The target is a bacterial HPr-rel-A system PqqD family protein.

Target sequence: MNKQLTDITVSDTGFVFNPSTGQTFLLNKTGLFLVKLLQSGVSVKKFPACLEKEYHIQQKEAREDIREFLSLMRDMGFKVEDI

Starting minibinder sequence: SPPLRLFRVGAMEREGDGYRIYVYDENGEIYKRRFVPTSDEEEAEKILLEAVEEYERIEAENQ

Predicted starting complex, target first:
């Protein structure tokens, strides 16, 4: 089951509702930032540069975190690019 | 690199007349699981946020 990225409902405080399971997740600030990039249509390949700019971490270090984020999104049923 | 908890710090779901809330540790394991007997989703969200903040305070003091 693959969900469209536009089906993500997210609050400014980091709550993300999954209508397929009825669960709501609370993300930290970095997770919320990445979800908003997905909703805006930003390619996953640009996420390392976006994290570097926003949070001042090196892109190489950010890649593992992005893989874990994408794994979380897939677990919730969303179809997302590979990094 | 940041720990697994970087992204999902909590969850909640409707359960009966209330909400079940979950706070996760840095390994993604459940630190706290509570039932909140309210029909008010906003109230349940506030309680979950407070519980996550409490966990974060405790962990900061331990480091």
């Amino acid at each position: 089951m693959n969900k469209q990225l536009t089906d993500i409902t997210v609050s400014d405080t980091g709550f993300v509702f999954n209508p397929s399971t009825g669960q709501t997740f609370l993300l930290n600030k970095t997770g919320l930032f990445l979800v908003k990039l997905l909703q805006s249509g930003v390619s996953v390949k640009k996420f390392p540069a976006c994290l570097e700019k926003e949070y001042h971490i090196q892109q190489k270090e950010a890649r593992e975190d992005i893989r874990e984020f994408l794994s979380l999104m897939r677990d919730m049923g969303f179809k997302v690019e590979d990094i | 690199s940041p720990p697994l908890r970087l992204f999902r710090v909590g969850a909640m779901e409707r359960e009966g007349d209330g909400y079940r809330i979950y706070v996760y540790d840095e390994n993604g394991e459940i630190y706290k699981r509570r039932f909140v007997p309210t029909s008010d989703e906003e109230e349940a969200e506030k309680i979950l946020l407070e519980a996550v903040e409490e966990y974060e305070r405790i962990e900061a003091e331990n480091q």

Every structure and binding outcome described here is predicted by computer, not measured.

The swaps L4F+A11K would impair the binder's predicted recognition of the target. True? Not true; it stays steady. Binder loop position 4 makes no lasting contact as leucine or phenylalanine. In the binder's first strand, lysine rests on target F25 as alanine does, so its extra length seems to add little. The starting design stays.

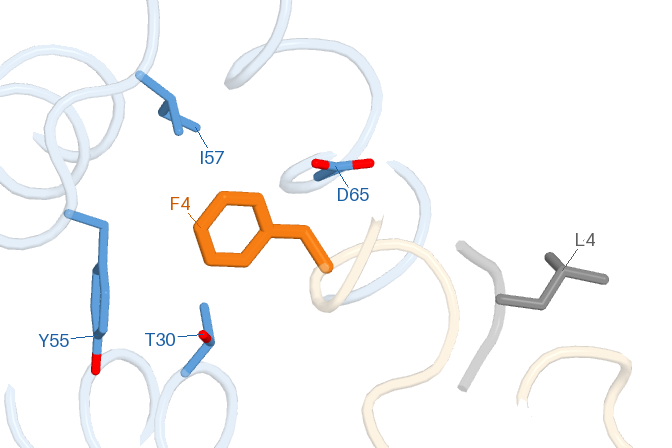
L4F near target T30, Y55, I57 and D65, with the old binder overlaid on the new pose, the old side chain gray, the new one orange and target residues blue. These views use one predicted model apiece and draw its polar contacts as dashes; the discussion ignores those that don't recur across predictions.

Would the L6Y+R34E variant be expected to bind less well than the starting design? No, it is predicted to bind better, and becomes the best design so far. Binder loop residue 6 keeps its backbone hydrogen bond to target N28, while position 34, in the third strand, has no stable contact either way. Binder M12 stops packing against target T24. These contacts do not explain the gain, and neither swap can be credited alone.

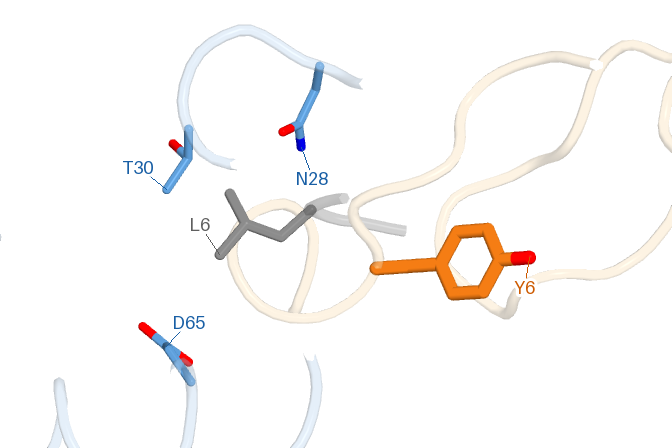
L6Y beside target N28, T30 and D65.

Verdict on E45R? Neutral in the prediction, so it is not kept. This binder helix position lies against target F15 with either charge. Glutamate and arginine both have a hydrocarbon stem, which may be all the aromatic ring needs.

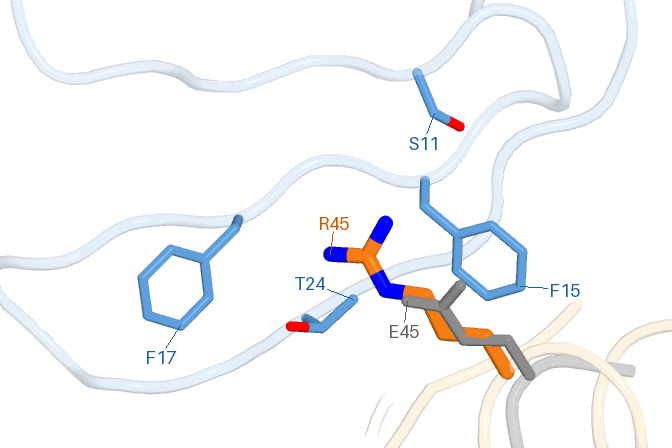
E45R with target S11, F15, F17 and T24.

Is predicted binding increased, decreased or unchanged by V9W? Decreased, sharply, and the swap is dropped. In the binder's first strand, V9 pairs its backbone with target L26 and nestles against target L26 and N28. Tryptophan retains only the N28 contact. Its bulky rings probably disrupt a strand pairing that suits the small, beta-branched valine.

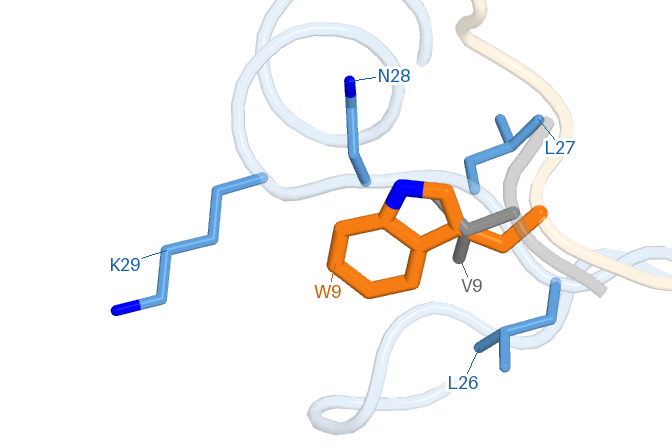
V9W alongside target L26, L27, N28 and K29.

L4M+E45M would impair modelled recognition of the target. True? Not true; recognition holds level, and neither swap is adopted. Binder L4, which now leans on target T30, gives way to a methionine that only grazes target D65. Binder M45 still meets target F15, again suggesting that this contact needs no particular charge.

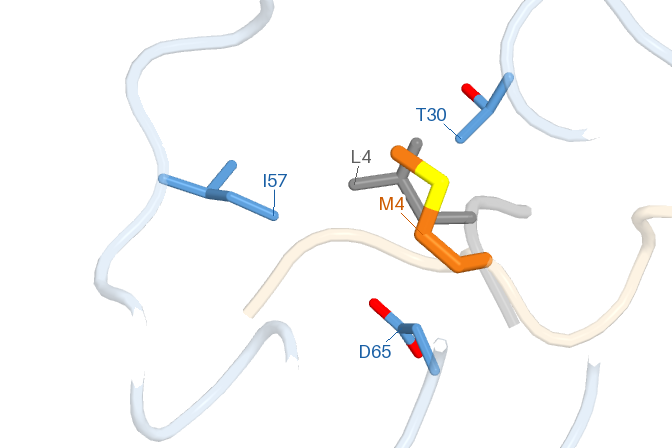
L4M near target T30, I57 and D65.

Would A11Q+E34R be predicted to bind less well than the best design so far? No, about as well, so A11 and E34 stay. Glutamine at binder position 11 keeps the contact with target F25, and the restored R34 finds no steady target partner. Binder Y6 loses its backbone hydrogen bond to target N28 at no evident cost. The harmless reversal at 34 hints that L6Y drives the earlier gain, though A11Q clouds the comparison.

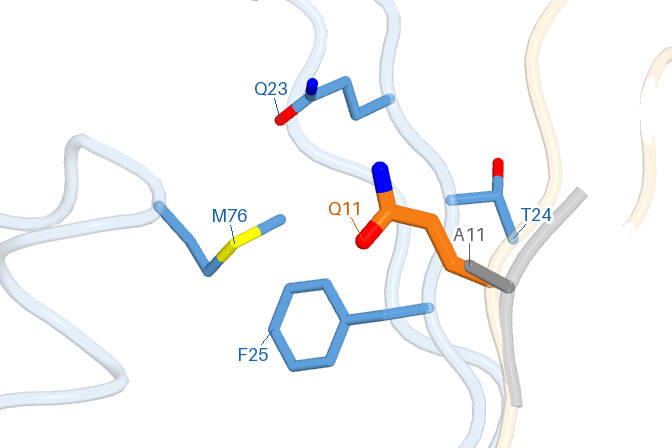
A11Q with target Q23, T24, F25 and M76.

What is the verdict on R5K+E41D? Neutral, as modelled, and the pair is set aside. Binder loop residue R5 only brushes target D65 and E68, and binder helix residue E41 only brushes target T24. The shorter replacements keep the charges but lose these marginal contacts, which apparently contribute little.

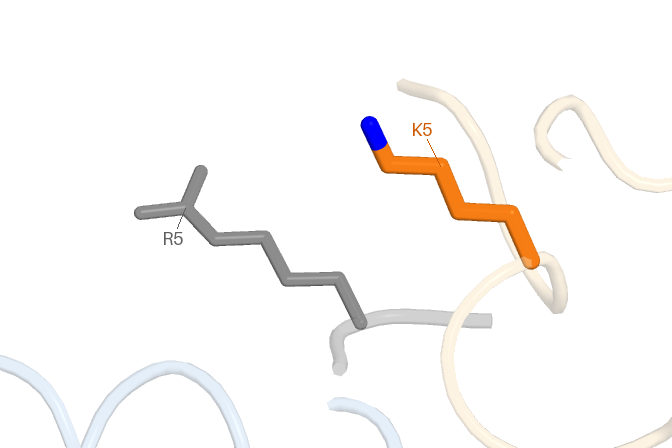
R5K, with the old binder overlaid on the new pose and no target residue close enough to draw.

Does L4S leave predicted binding increased, decreased or unchanged? Essentially unchanged, so leucine stays. The small, polar serine gives up the contact with target T30 and just reaches target N28. At this step, the binder seems to depend little on its side chain at position 4.

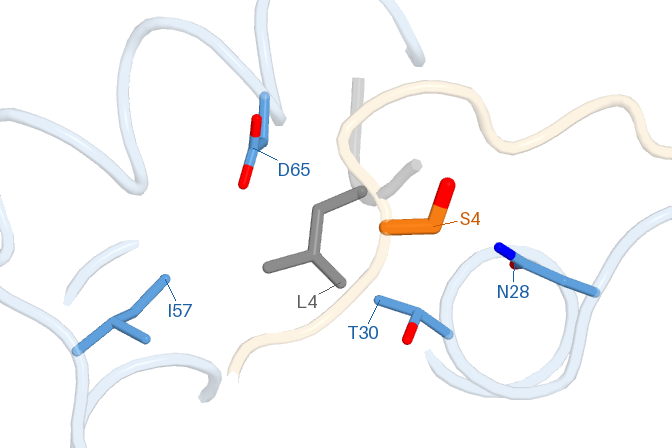
L4S near target N28, T30, I57 and D65.

M12Y+L49E would impair predicted recognition. True? Not true; it stays about the same, and the swaps are not carried forward. Tyrosine at binder strand position 12 preserves the backbone pairing with target T24 and adds packing against target F15 and T24. In the binder helix, E49 still touches target F15 and trades contact with target L26 for a hydrogen bond to target T13, while binder L48 leaves F15. Gains and losses may cancel.

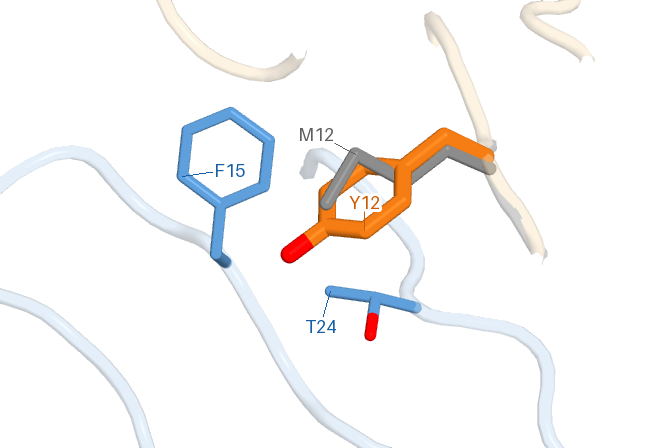
M12Y beside target F15 and T24.

Would Y6V+G10V be expected to bind less well than the best design so far? Yes, far less well, and it is discarded. Binder G10 pairs its backbone with target L26, whereas V10 pairs with target T24 and presses against T24, F25 and L26. Binder V6 takes over the backbone pairing with target N28 and the contacts with target T30 and G31 from binder F7. A side chain at position 10 may push the strand out of register, but neither swap is tested alone.

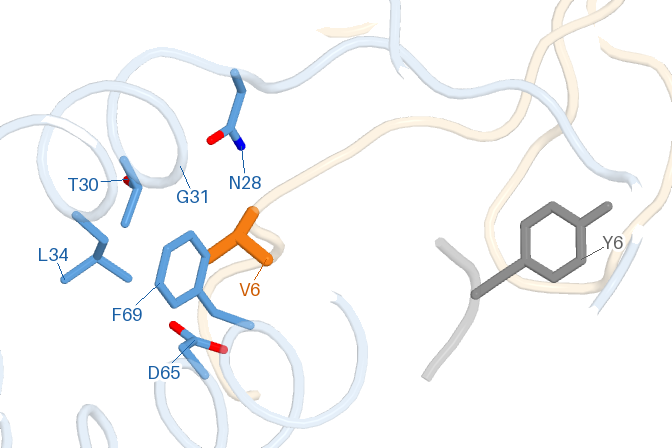
Y6V among target N28, T30, G31 and F69, with the old binder overlaid on the new pose.

Verdict on F7R? Beneficial in the prediction, making this the best design so far. Binder loop residue F7 sits against target helix residues T30, G31, L34, D65 and F69. Arginine leaves that patch, keeps the backbone pairing with target N28, and adds further backbone hydrogen bonding and packing there. Binder L4 now reaches target Y55 and bonds through its backbone to target D65, while the backbone of binder R5 engages target N28. The benefit plausibly comes from the whole loop settling differently, since R7 shows no salt bridge to the target.

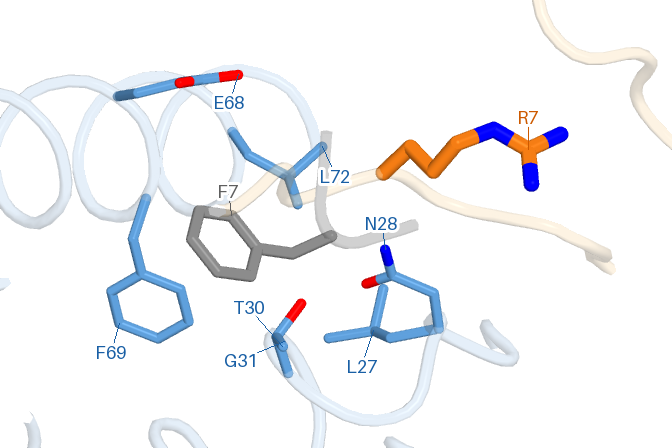
F7R with target N28, T30, G31, E68 and F69.

How does R5M+R8Q affect computed binding: increased, decreased or unchanged? Greatly decreased, so both arginines stay. The backbone of binder R5 bonds to target N28 and T30; methionine pairs with N28 and moves onto target T30, G31, L34, D65 and I66. At binder loop position 8, glutamine keeps target F25 but exchanges target M76 for Q23. The pose shifts, and binder L4 loses target T30 and Y55. Methionine may compete for the helical patch, though either swap could be responsible.

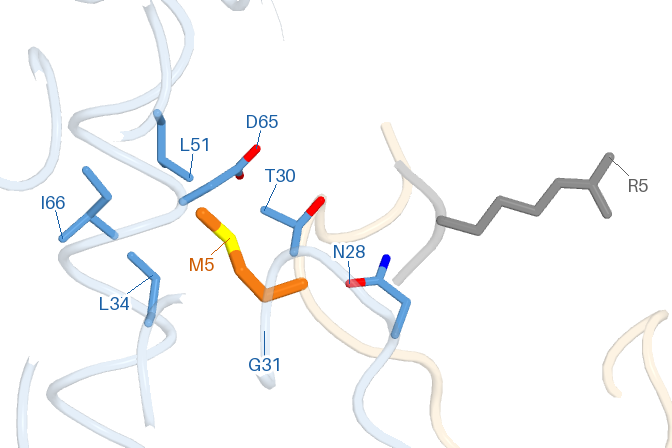
R5M among target N28, T30, L34, D65 and I66, with the old binder overlaid on the new pose.

R8P would impair predicted recognition of the target. True? True, severely, and it is rejected. Binder R8 lies against target F25 and M76, and proline against target F25, L27 and L72. However, the backbone hydrogen bonds from binder R7 to target N28 and from binder L4 to target D65 disappear. Proline's ring restricts the backbone, probably bending the loop away from those partners.

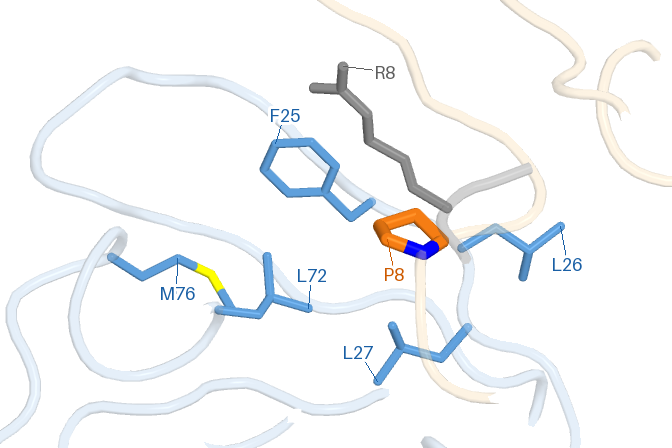
R8P near target F25, L27, L72 and M76.

Would P3S+R5P be modelled as binding less well than the best design so far? No, it is predicted to bind better, and both swaps are kept. Where binder P3 only skims target D65, serine forms a backbone hydrogen bond to it and rests on target I57. Binder P5 preserves the backbone bonds to target N28 and T30, and binder P2 gains contact with target D65 and E68. Loosening the loop at 3 while stiffening it at 5 may favor the bound shape, but their contributions cannot be separated.

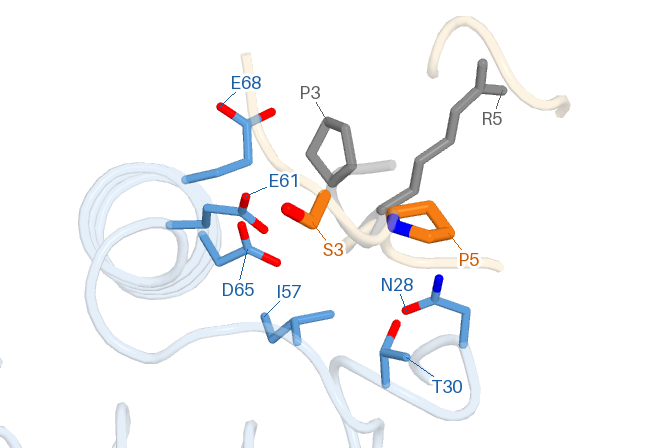
P3S+R5P with target N28, T30, I57, D65 and E68.

And the verdict on R8D? Strongly detrimental to predicted binding, so arginine remains. Aspartate still touches target F25, but binder P2 loses target D65 and E68, and binder S3 loses target I57. A short, negative side chain may be a poor fit in a loop that runs along an acidic target helix.

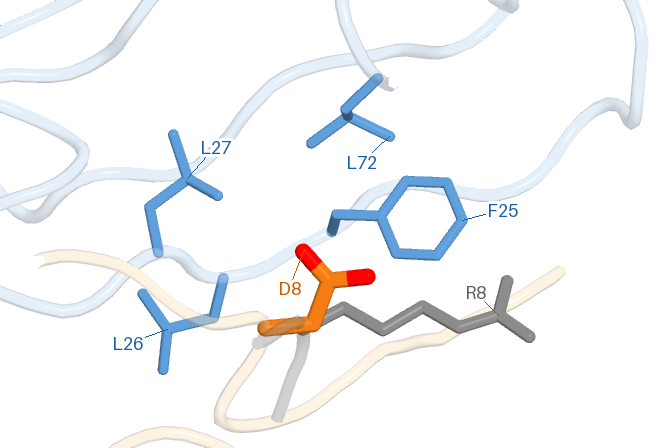
R8D beside target F25, L26, L27 and L72.

Is expected binding increased, decreased or unchanged with L4M+R7N? Decreased by a wide margin, and the pair is dropped. Binder M4 loses leucine's packing against target T30 and Y55 and its backbone bond to target D65. Binder N7 stays paired with target N28 and touches target F69, but lacks arginine's additional hold on N28. Binder P2 and S3 also lose their packing, suggesting that the tail peels away. L4M is tolerated earlier, but before the loop rearranges, so either swap may matter here.

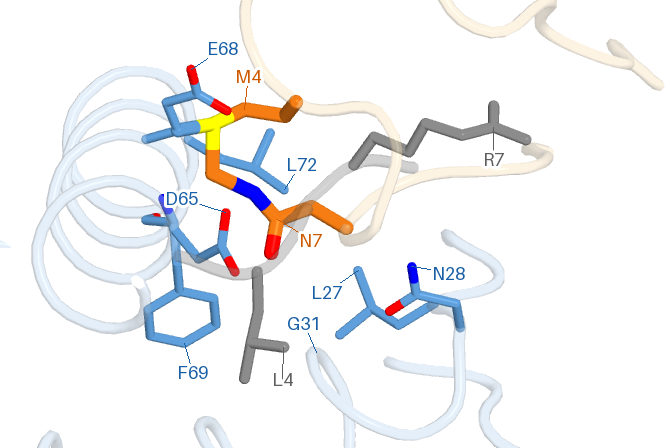
L4M+R7N near target N28, D65, E68 and F69, with the old binder overlaid on the new pose.

E13K would impair computed recognition. True? Not true; recognition is steady, and glutamate stays. In the binder's first strand, E13 hydrogen-bonds to target Q23. Lysine instead lies along Q23 and bonds to the backbone of target T21, so one polar contact appears to stand in for another.

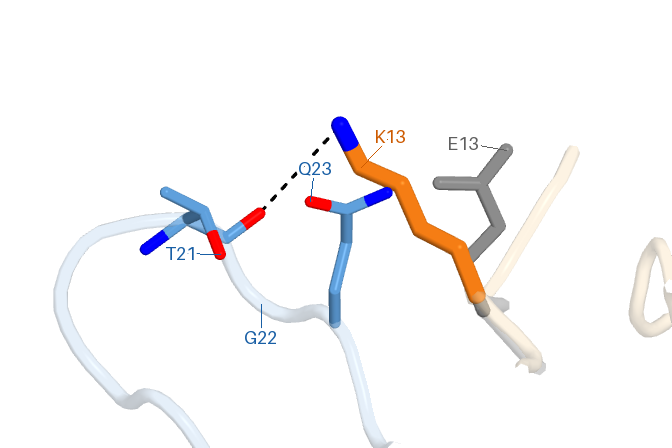
E13K alongside target T21, G22 and Q23.

Would R7N+V9I be predicted to bind less well than the best design so far? Yes, much less well, and neither swap is kept. Binder I9 reproduces valine's pairing with target L26 and its packing along target L26 to N28. Binder N7 still bonds to target N28 and now touches target G31, but binder S3 loses target I57, and binder P5 and Y6 lose their hold on target T30. R7N appears in both this loss and the earlier one, making it the likelier cause, although no step isolates it.

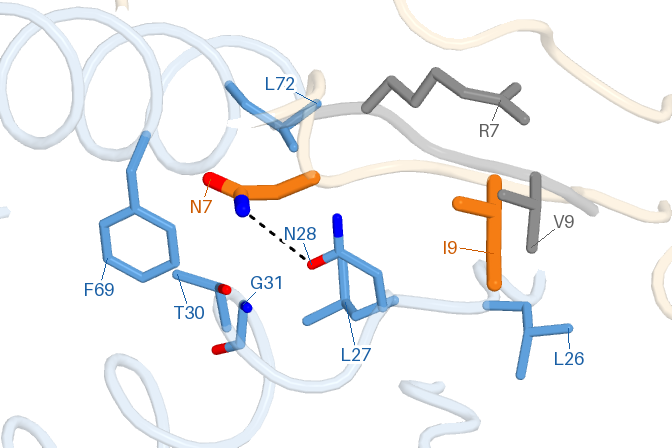
R7N+V9I with target L26, L27, N28, T30 and G31.

The best design overall carries P3S+R5P+L6Y+F7R+R34E and is predicted to bind far better than the start, with a confidently modelled interface.

Its sequence: SPSLPYRRVGAMEREGDGYRIYVYDENGEIYKREFVPTSDEEEAEKILLEAVEEYERIEAENQ

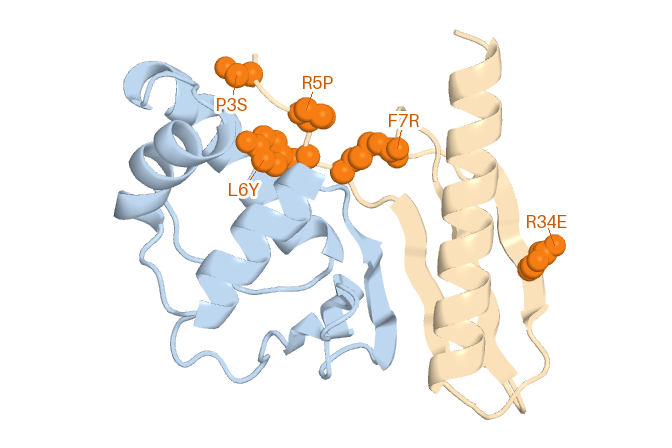
The whole final complex, with the target pale blue, the binder pale orange and side chains that differ from the start as orange spheres.

The predictions favor a binder that pairs with the target's strand: binder V9 and G10 with target L26, and binder M12 with target T24. A compact, branched residue suits position 9, and glycine is the safer choice at 10. In the binder's loop, they favor arginine at 7, against target N28, and at 8, against target F25. Binder Y6 ends up covering much of the helical patch first occupied by F7, with an aromatic side chain against target T30, L34 and F69 and a hydrogen bond to target D65. Binder P2, S3, L4 and P5 extend the interface through backbone bonds to target D65, N28 and T30, with the hydrophobic leucine against target Y55.

Binder positions 11, 12, 13, 45 and 49 accept the alternatives tried, while binder L48 and V52 supply hydrophobic contact with target F15 and L26. The predictions argue against great bulk at binder position 9, proline or aspartate at 8, and probably asparagine at 7. They also disfavor added packing that pulls the paired strand out of register.